# Tuning a minibinder against L-ribulose-5-phosphate 4-epimerase

The surface in question belongs to L-ribulose-5-phosphate 4-epimerase from Eubacterium. It runs from a short helix, across an aspartate-rich loop, to an aromatic stretch near the end of the chain. A 63-residue minibinder covers it with two helices.

Target sequence: MLDELKEQVCDMNKRLQKLGLVEFTWGNASALDKESGLVVIKPSGVEYDELSPKKMVVLDLDGNTIDGILKPSSDTYTHLEVYKAFPDVRAVVHTHSEFATVWAQVGRAIPAYGISQSDFCLGDIPCTKPLTSEEIYGEFEKNAGLSIAREFADRDYLSSPGALLRNHGPFAWGETIDEAIRNAVVIERLAKMAYLTETLDGDSNIAPQAMIDKNFFRKHSYHNK

Starting binder: EEDMSAEDEKRAFFDKFERRMRRHHHHHHHHHRRRRRRFGGGSLDARLDALRQRFLKFLQQLQ

The two are predicted to dock like this:
């Protein structure tokens, strides 16, 4: 079932490897079928070169496997909570890309130092708060996704389409597979630029608020953005 | 003279943006965990008002 979406999600995951965002069996990407409400995700423990559409796993939003013989990615419940919290999202990407992961490990939001980030989102790229011991020993992957939802209680999840999951790595999303992949690439690039900015000058300031606002509203207030 | 259609489209963007933020804020409190803050009466309203003023300033600069 969902054969076309399985092909798209298989390709989606292989594109992450081609783009250099994932290594080994790390990372996972999923998409949601609007009509059925079902999610297609990468299987656990399969090398990227060995992925095929038939190996994709189909789940409902409650985590029940609907189709597929392999175990879904270990981060499956995190993806499901993102879809439940953000109804307009149709694709989710998770990676351990190098620079975004560094920021997630430091536990800091990526500051808006320049125009490239202001064109992308309004302000910083957030990092989630620490999970409690109870959350870690409980339903860890689900609680990780709930922490992303909490971080976005006062943020717009479409105009700020990603977060750093603290101590873990970036999550990026979009209304399409292509948007989610692009957002993952942009977050990694912005993470690298911010790291290098702070390396050059540890007392760096974010861009002026007027510059942040002008670039964000210009890019996001047109119909065909 | 202003292009009312283009400005109306940008205002509609902000209204949609604001509506989405309010809906998500309500959904978060309703479905996951109670927060001390309440929908409609807390820091979200103040943040949205401040953001609206910054958006209106952006629109003014386009004229």
């Amino acid at each position: 079932m969902l054969d076309e979406l399985k092909e798209q999600v298989c390709d989606m995951n292989k594109r992450l490897q081609k783009l250099g965002l994932v290594e080994f069996t790390w990372g996972n990407a999923s998409a949601l079928d609007k009509e059925s409400g079902l999610v297609v995700i990468k299987p656990s423990g399969v090398e990227y070169d060995e992925l095929s559409p038939k190996k994709m796993v189909v789940l409902d939003l409650d985590g029940n496997t609907i189709d597929g013989i392999l175990k879904p990615s270990s981060d499956t419940y995190t993806h499901l909570e993102v879809y439940k919290a953000f109804p307009d999202v149709r694709a989710v990407v998770h990676t351990h890309s190098e620079f975004a992961t560094v920021w997630a490990q430091v536990g800091r939001a990526i500051p808006a130092y320049g125009i490239s980030q202001s064109d992308f989102c309004l302000g910083d790229i957030p990092c989630t708060k620490p999970l409690t011991s109870e959350e870690i020993y409980g339903e860890f992957e689900k609680n990780a996704g709930l922490s992303i939802a909490r971080e976005f209680a006062d943020r717009d999840y479409l105009s700020s389409p990603g977060a750093l999951l603290r101590n873990h790595g970036p999550f990026a999303w979009g209304e399409t597979i292509d948007e989610a992949i692009r957002n993952a690439v942009v977050i990694e690039r912005l993470a690298k630029m911010a790291y290098l900015t702070e390396t050059l000058d540890g007392d760096s300031n974010i861009a002026p608020q007027a510059m942040i606002d002008k670039n964000f509203f210009r890019k996001h207030s047109y119909h065909n953005k | 003279e202003e292009d009312m259609s283009a400005e109306d489209e940008k205002r509609a963007f902000f209204d949609k943006f604001e509506r989405r933020m309010r809906r998500h804020h309500h959904h978060h409190h309703h479905h996951h965990r109670r927060r001390r803050r309440r929908f409609g009466g807390g820091s979200l309203d103040a943040r949205l008002d401040a953001l609206r003023q910054r958006f209106l300033k952006f629109l003014q600069q386009l004229q």

All structures here are modelled, and all effects on binding are computed from them rather than measured. Each round mutates the working design, meaning the best so far, and is compared with it.

## Round 1: H28L

How would H28L change the interaction with the target?

Result: It is predicted to strengthen it greatly. His28, in the binder's first helix, rests against the target's Arg150 and Ala153. Leucine keeps both and also reaches Ala149. Alanine methyls and the hydrocarbon stem of an arginine plausibly suit a nonpolar side chain better than a polar ring. H28L enters the working design.

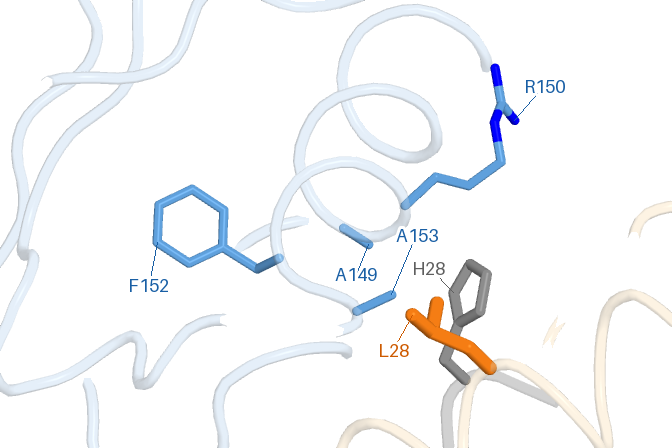
H28L beside target Ala149, Arg150 and Ala153, with the old side chain gray, the new one orange and target residues blue. Only one of the repeated predictions is pictured each time, with dashes for its possible hydrogen bonds; some don't hold up in repeat predictions, and the text doesn't count them.

## Round 2: R23K, L28I, F55Y

Is this variant an improvement over the working design?

Result: No, it is a predicted step backward. Binder Arg23 only grazes the target's Asp88 and Tyr157, and lysine finds no lasting partner. Tyr55, in the second helix, meets target Phe217 as phenylalanine does. Ile28 loses target Ala153, perhaps because it branches nearer the backbone, though blame cannot be assigned to one mutation.

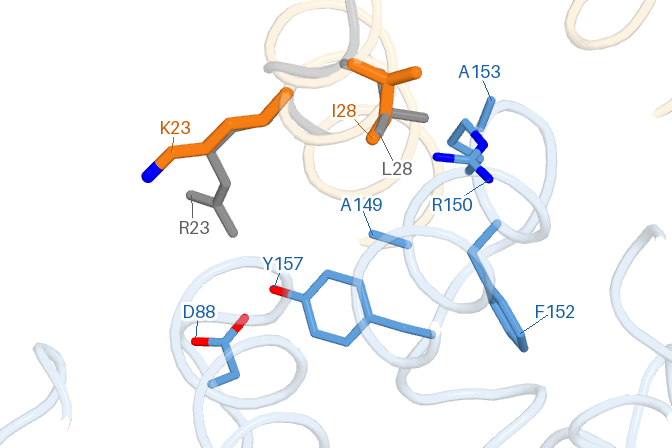
L28I and R23K with target Asp88, Ala149, Arg150, Ala153 and Tyr157.

## Round 3: H32F

What does H32F mean for target engagement?

Result: Probably weaker engagement, by the prediction. Binder His32 has no steady partner here, whereas phenylalanine lies against the target's Leu146, Ala149 and Arg150. Further along the helix, however, binder Phe17 loses target Ser159 and binder Arg20 loses target Tyr157. The new ring may shift the helix, so an added contact need not be a net gain.

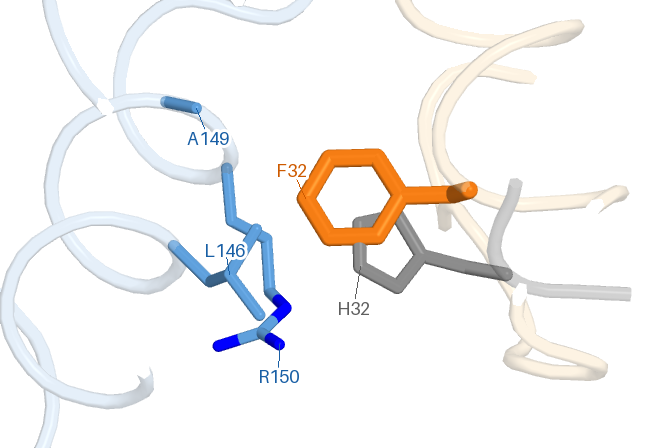
H32F near target Leu146, Ala149 and Arg150.

## Round 4: R20Q, R37I

Good idea or bad idea for binding?

Result: Bad idea; predicted binding drops steeply, and no reliable complex emerges. Binder Arg20 forms a salt bridge with target Asp156 and leans on Tyr157 and Leu158. Binder Arg37, in the connecting loop, pairs with target Glu135. Neutral replacements can sustain neither salt bridge, but we cannot separate the two losses.

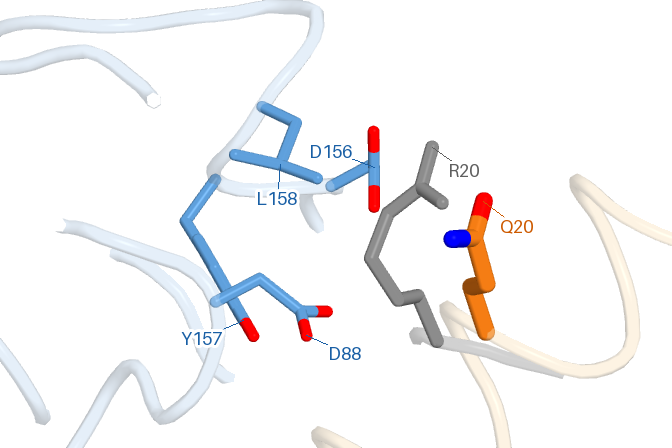
R20Q with target Asp88, Asp156, Tyr157 and Leu158.

## Round 5: K10V, R20Y, R35K

How would these mutations alter the interaction?

Result: They are expected to weaken it severely, leaving the binder's placement uncertain. In the working design, Lys10 touches target Ser221, and Arg35 merely brushes target Asn143 and Leu146. Tyrosine at 20, like glutamine, offers target Asp156 no positive charge. That common loss is suggestive, although neither replacement is tested alone.

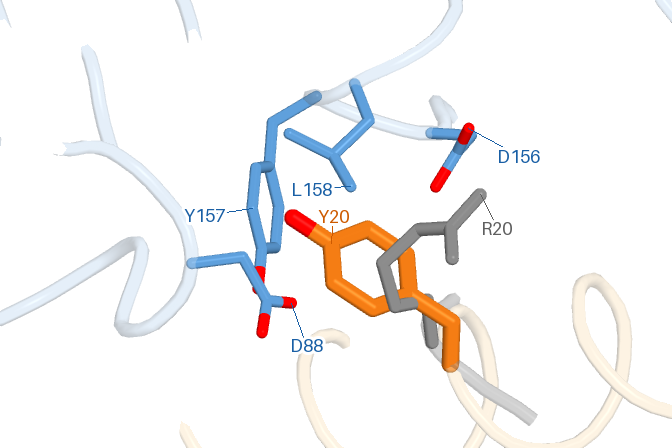
R20Y, laid onto the earlier design's pose, with target Asp156, Tyr157 and Leu158.

## Round 6: K10Y, F14L

Does this pair improve on the working design?

Result: No, predicted binding slips. Binder Tyr10 keeps lysine's contact with target Ser221 and adds Arg218, while position 14 holds no consistent contact before or after. Binder Leu51 leaves target Leu122, but other contacts appear, so the contacts give no clear explanation.

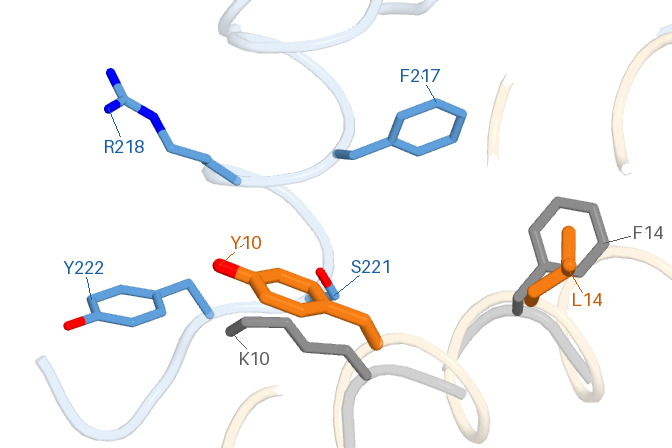
K10Y and F14L with target Phe217, Arg218, Ser221 and Tyr222.

## Round 7: E2W, M21R, F58L

What follows for engagement from these mutations?

Result: Far weaker predicted engagement, with no trustworthy binding arrangement. Binder Glu2 sits clear of the target, but Met21 lies along its Asp154, Arg155 and Asp156, and Phe58 covers its Phe217 and Arg218. Arginine at 21 might be repelled by Arg155, and leucine at 58 gives up a broad aromatic face. Either could matter.

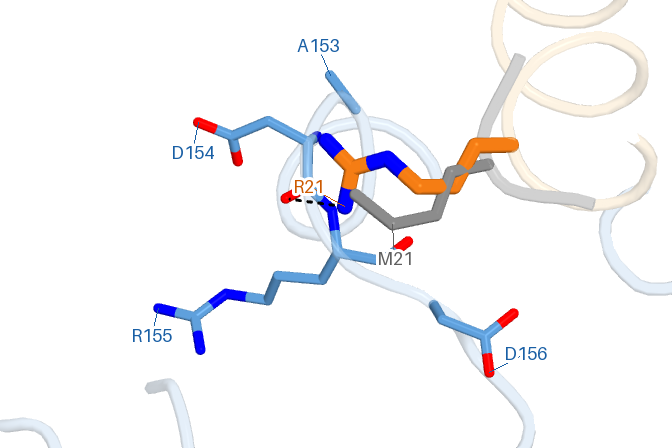
M21R beside target Asp154, Arg155 and Asp156.

## Round 8: F13N, R23K

Would this pair help or hurt binding?

Result: It would hurt badly in the prediction, which cannot place the binder with confidence. Binder Phe13 sits against target His220 and Ser221, and small, polar asparagine is a poor substitute for its ring. Since Arg23 hardly reaches the target, F13N is the likelier cause, though that is an inference.

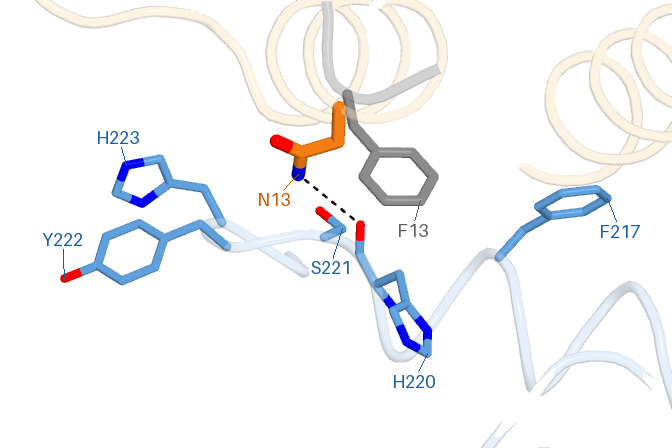
F13N near target Phe217, His220 and Ser221.

## Round 9: R23A, F55L

How would R23A with F55L affect the interaction?

Result: It is predicted to weaken it sharply, and the modelled complex becomes unreliable. Leucine ends the ring-to-ring contact between binder Phe55 and target Phe217. Yet every variant that replaces binder Arg23 has also lost ground, so that residue may matter more than its faint contacts suggest.

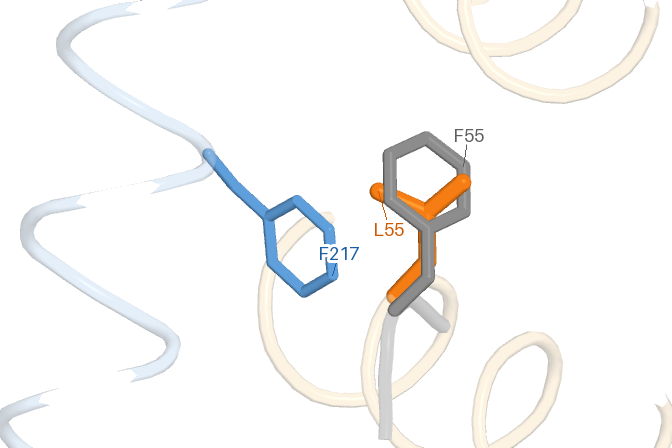
F55L next to target Phe217.

## Round 10: F17L, R37D

Is this variant better than the working design?

Result: Yes, a predicted improvement. Binder Phe17 touches target Asp156, Ser159 and Phe216; leucine retains only Asp156. Binder Arg37 pairs with target Glu135 but also sits close to the like charge of target Arg150, and aspartate engages neither. Relief of that repulsion may help, though R37I also removes the charge in round 4 without offsetting R20Q. Both mutations are carried forward, with the credit undivided.

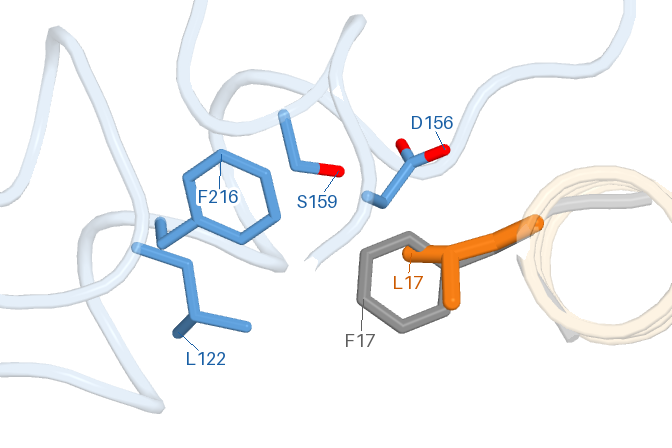
F17L with target Leu122, Asp156, Ser159 and Phe216.

## Round 11: A12I, F13H, F58I

What should we expect for target engagement?

Result: Much weaker engagement is computed. Binder position 12 stays off the interface. His13 hydrogen-bonds to the backbone of target His220 but loses Phe216 and Phe217, which Phe13 now touches. Binder Ile58 trades target Arg218 for Asp213. As in rounds 7 and 8, giving up phenylalanine along this aromatic stretch appears costly.

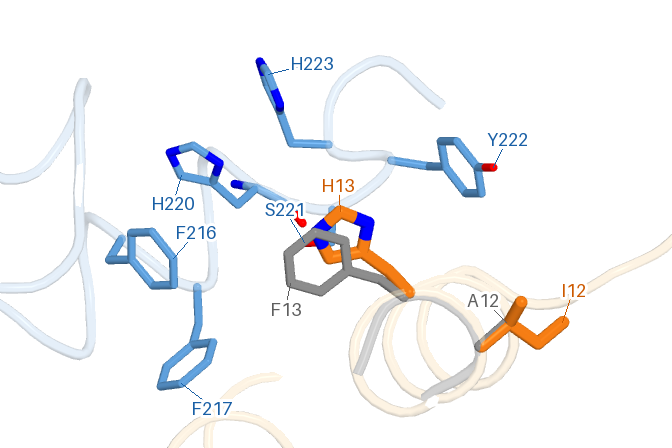
F13H and A12I near target Phe216, Phe217, His220 and Ser221.

## Round 12: K10A, D45E, R47V

A good move or a bad one for binding?

Result: A good move; predicted affinity rises. Where binder Lys10 simply touches target Ser221, Ala10 forms a backbone-to-backbone hydrogen bond with it. Binder Ala6 and Glu9 gain target Tyr222, and Glu9 bonds to the backbone of His223. The shorter side chain may let the helix settle closer.

Binder Val47 still touches target Asp154 but gives up arginine's salt bridge, and position 45 remains without a partner. No mutation is isolated, and all three join the working design.

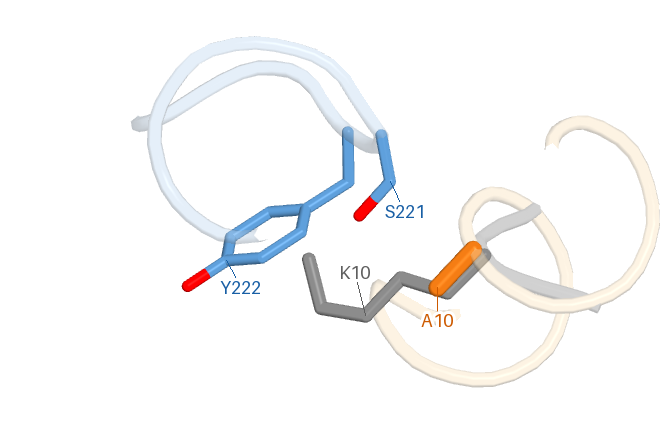
K10A beside target Ser221 and Tyr222.

## Round 13: E9V, A10G, M21E

How would these substitutions change the interaction?

Result: They are predicted to weaken it drastically, with no dependable placement. Valine lacks the side-chain oxygens that binder Glu9 can offer target His223, and glycine at 10 may loosen the helix beside target Ser221. Glutamate at 21 would bring negative charge to target Asp154 and Asp156. Any of these could contribute.

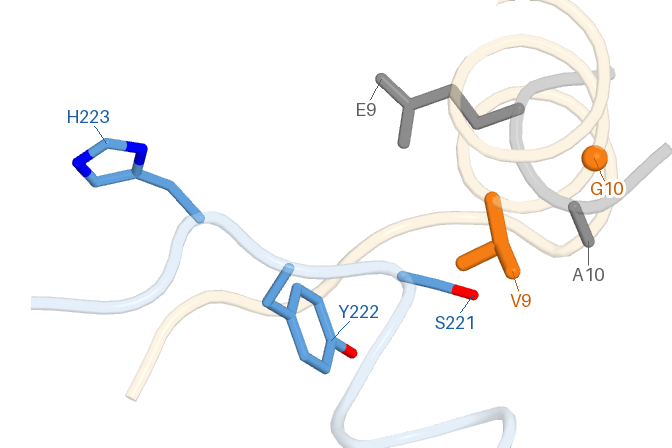
E9V and A10G near target Ser221, Tyr222 and His223.

## Round 14: R54K

Is R54K an improvement over the working design?

Result: No, the prediction puts it behind. Lysine preserves the salt bridge from binder position 54 to target Asp213 but loses contact with Gln209. Charge alone seems insufficient; arginine's longer reach and flat tip probably matter too.

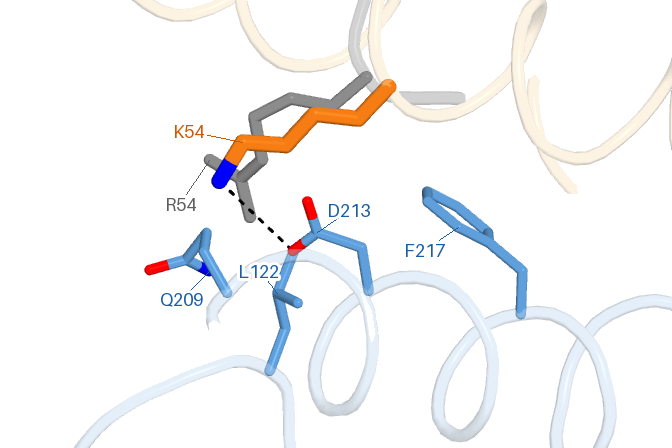
R54K with target Gln209, Asp213 and Phe217.

## Round 15: H25F

What is the consequence of H25F for engagement?

Result: Probably no real change in predicted engagement. Binder His25 hydrogen-bonds to the backbone of target Ala153, while phenylalanine rests against that residue instead. Packing may make up for the lost bond. The working design keeps histidine.

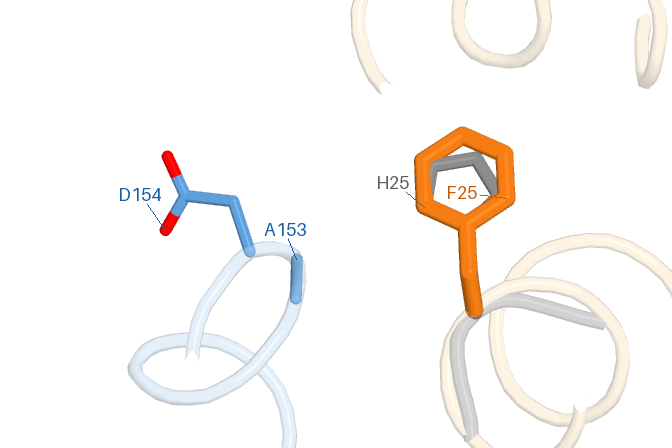
H25F beside target Ala153 and Asp154.

## What this target wants

The best design is that of round 12, carrying K10A, F17L, H28L, R37D, D45E and R47V. Its interface is confidently modelled, and it is predicted to bind far better than the start.

Final binder: EEDMSAEDEARAFFDKLERRMRRHHHHLHHHHRRRRDRFGGGSLEAVLDALRQRFLKFLQQLQ

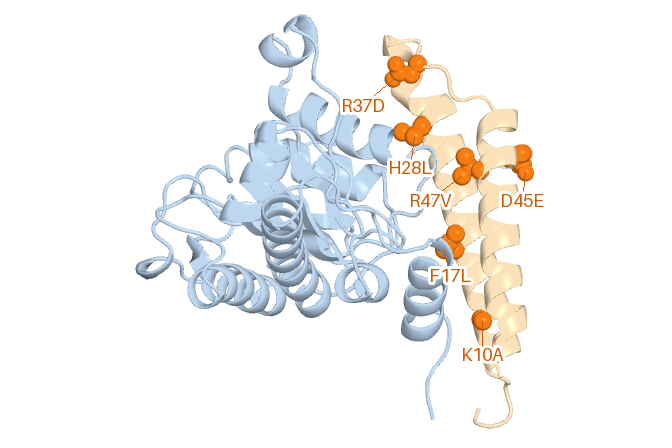
The final complex, with the target pale blue, the binder pale orange and side chains that differ from the start as orange spheres.

The predictions most clearly favor leucine at binder position 28, against the target's Ala149, Arg150 and Ala153, and arginine over lysine at 54, reaching target Gln209 and Asp213. Position 25 accepts histidine or phenylalanine.

On the less certain evidence of combined mutations, they favor phenylalanines at binder 13, 55 and 58 around target Phe217, arginine at 20 for target Asp156, and uncharged methionine at 21 along the same loop. Alanine at 10 and glutamate at 9 appear to suit the target's Ser221 to His223 stretch.

They argue against shrinking those phenylalanines, neutralizing binder Arg20, charging position 21, or adding phenylalanine at 32 merely to touch more of the target.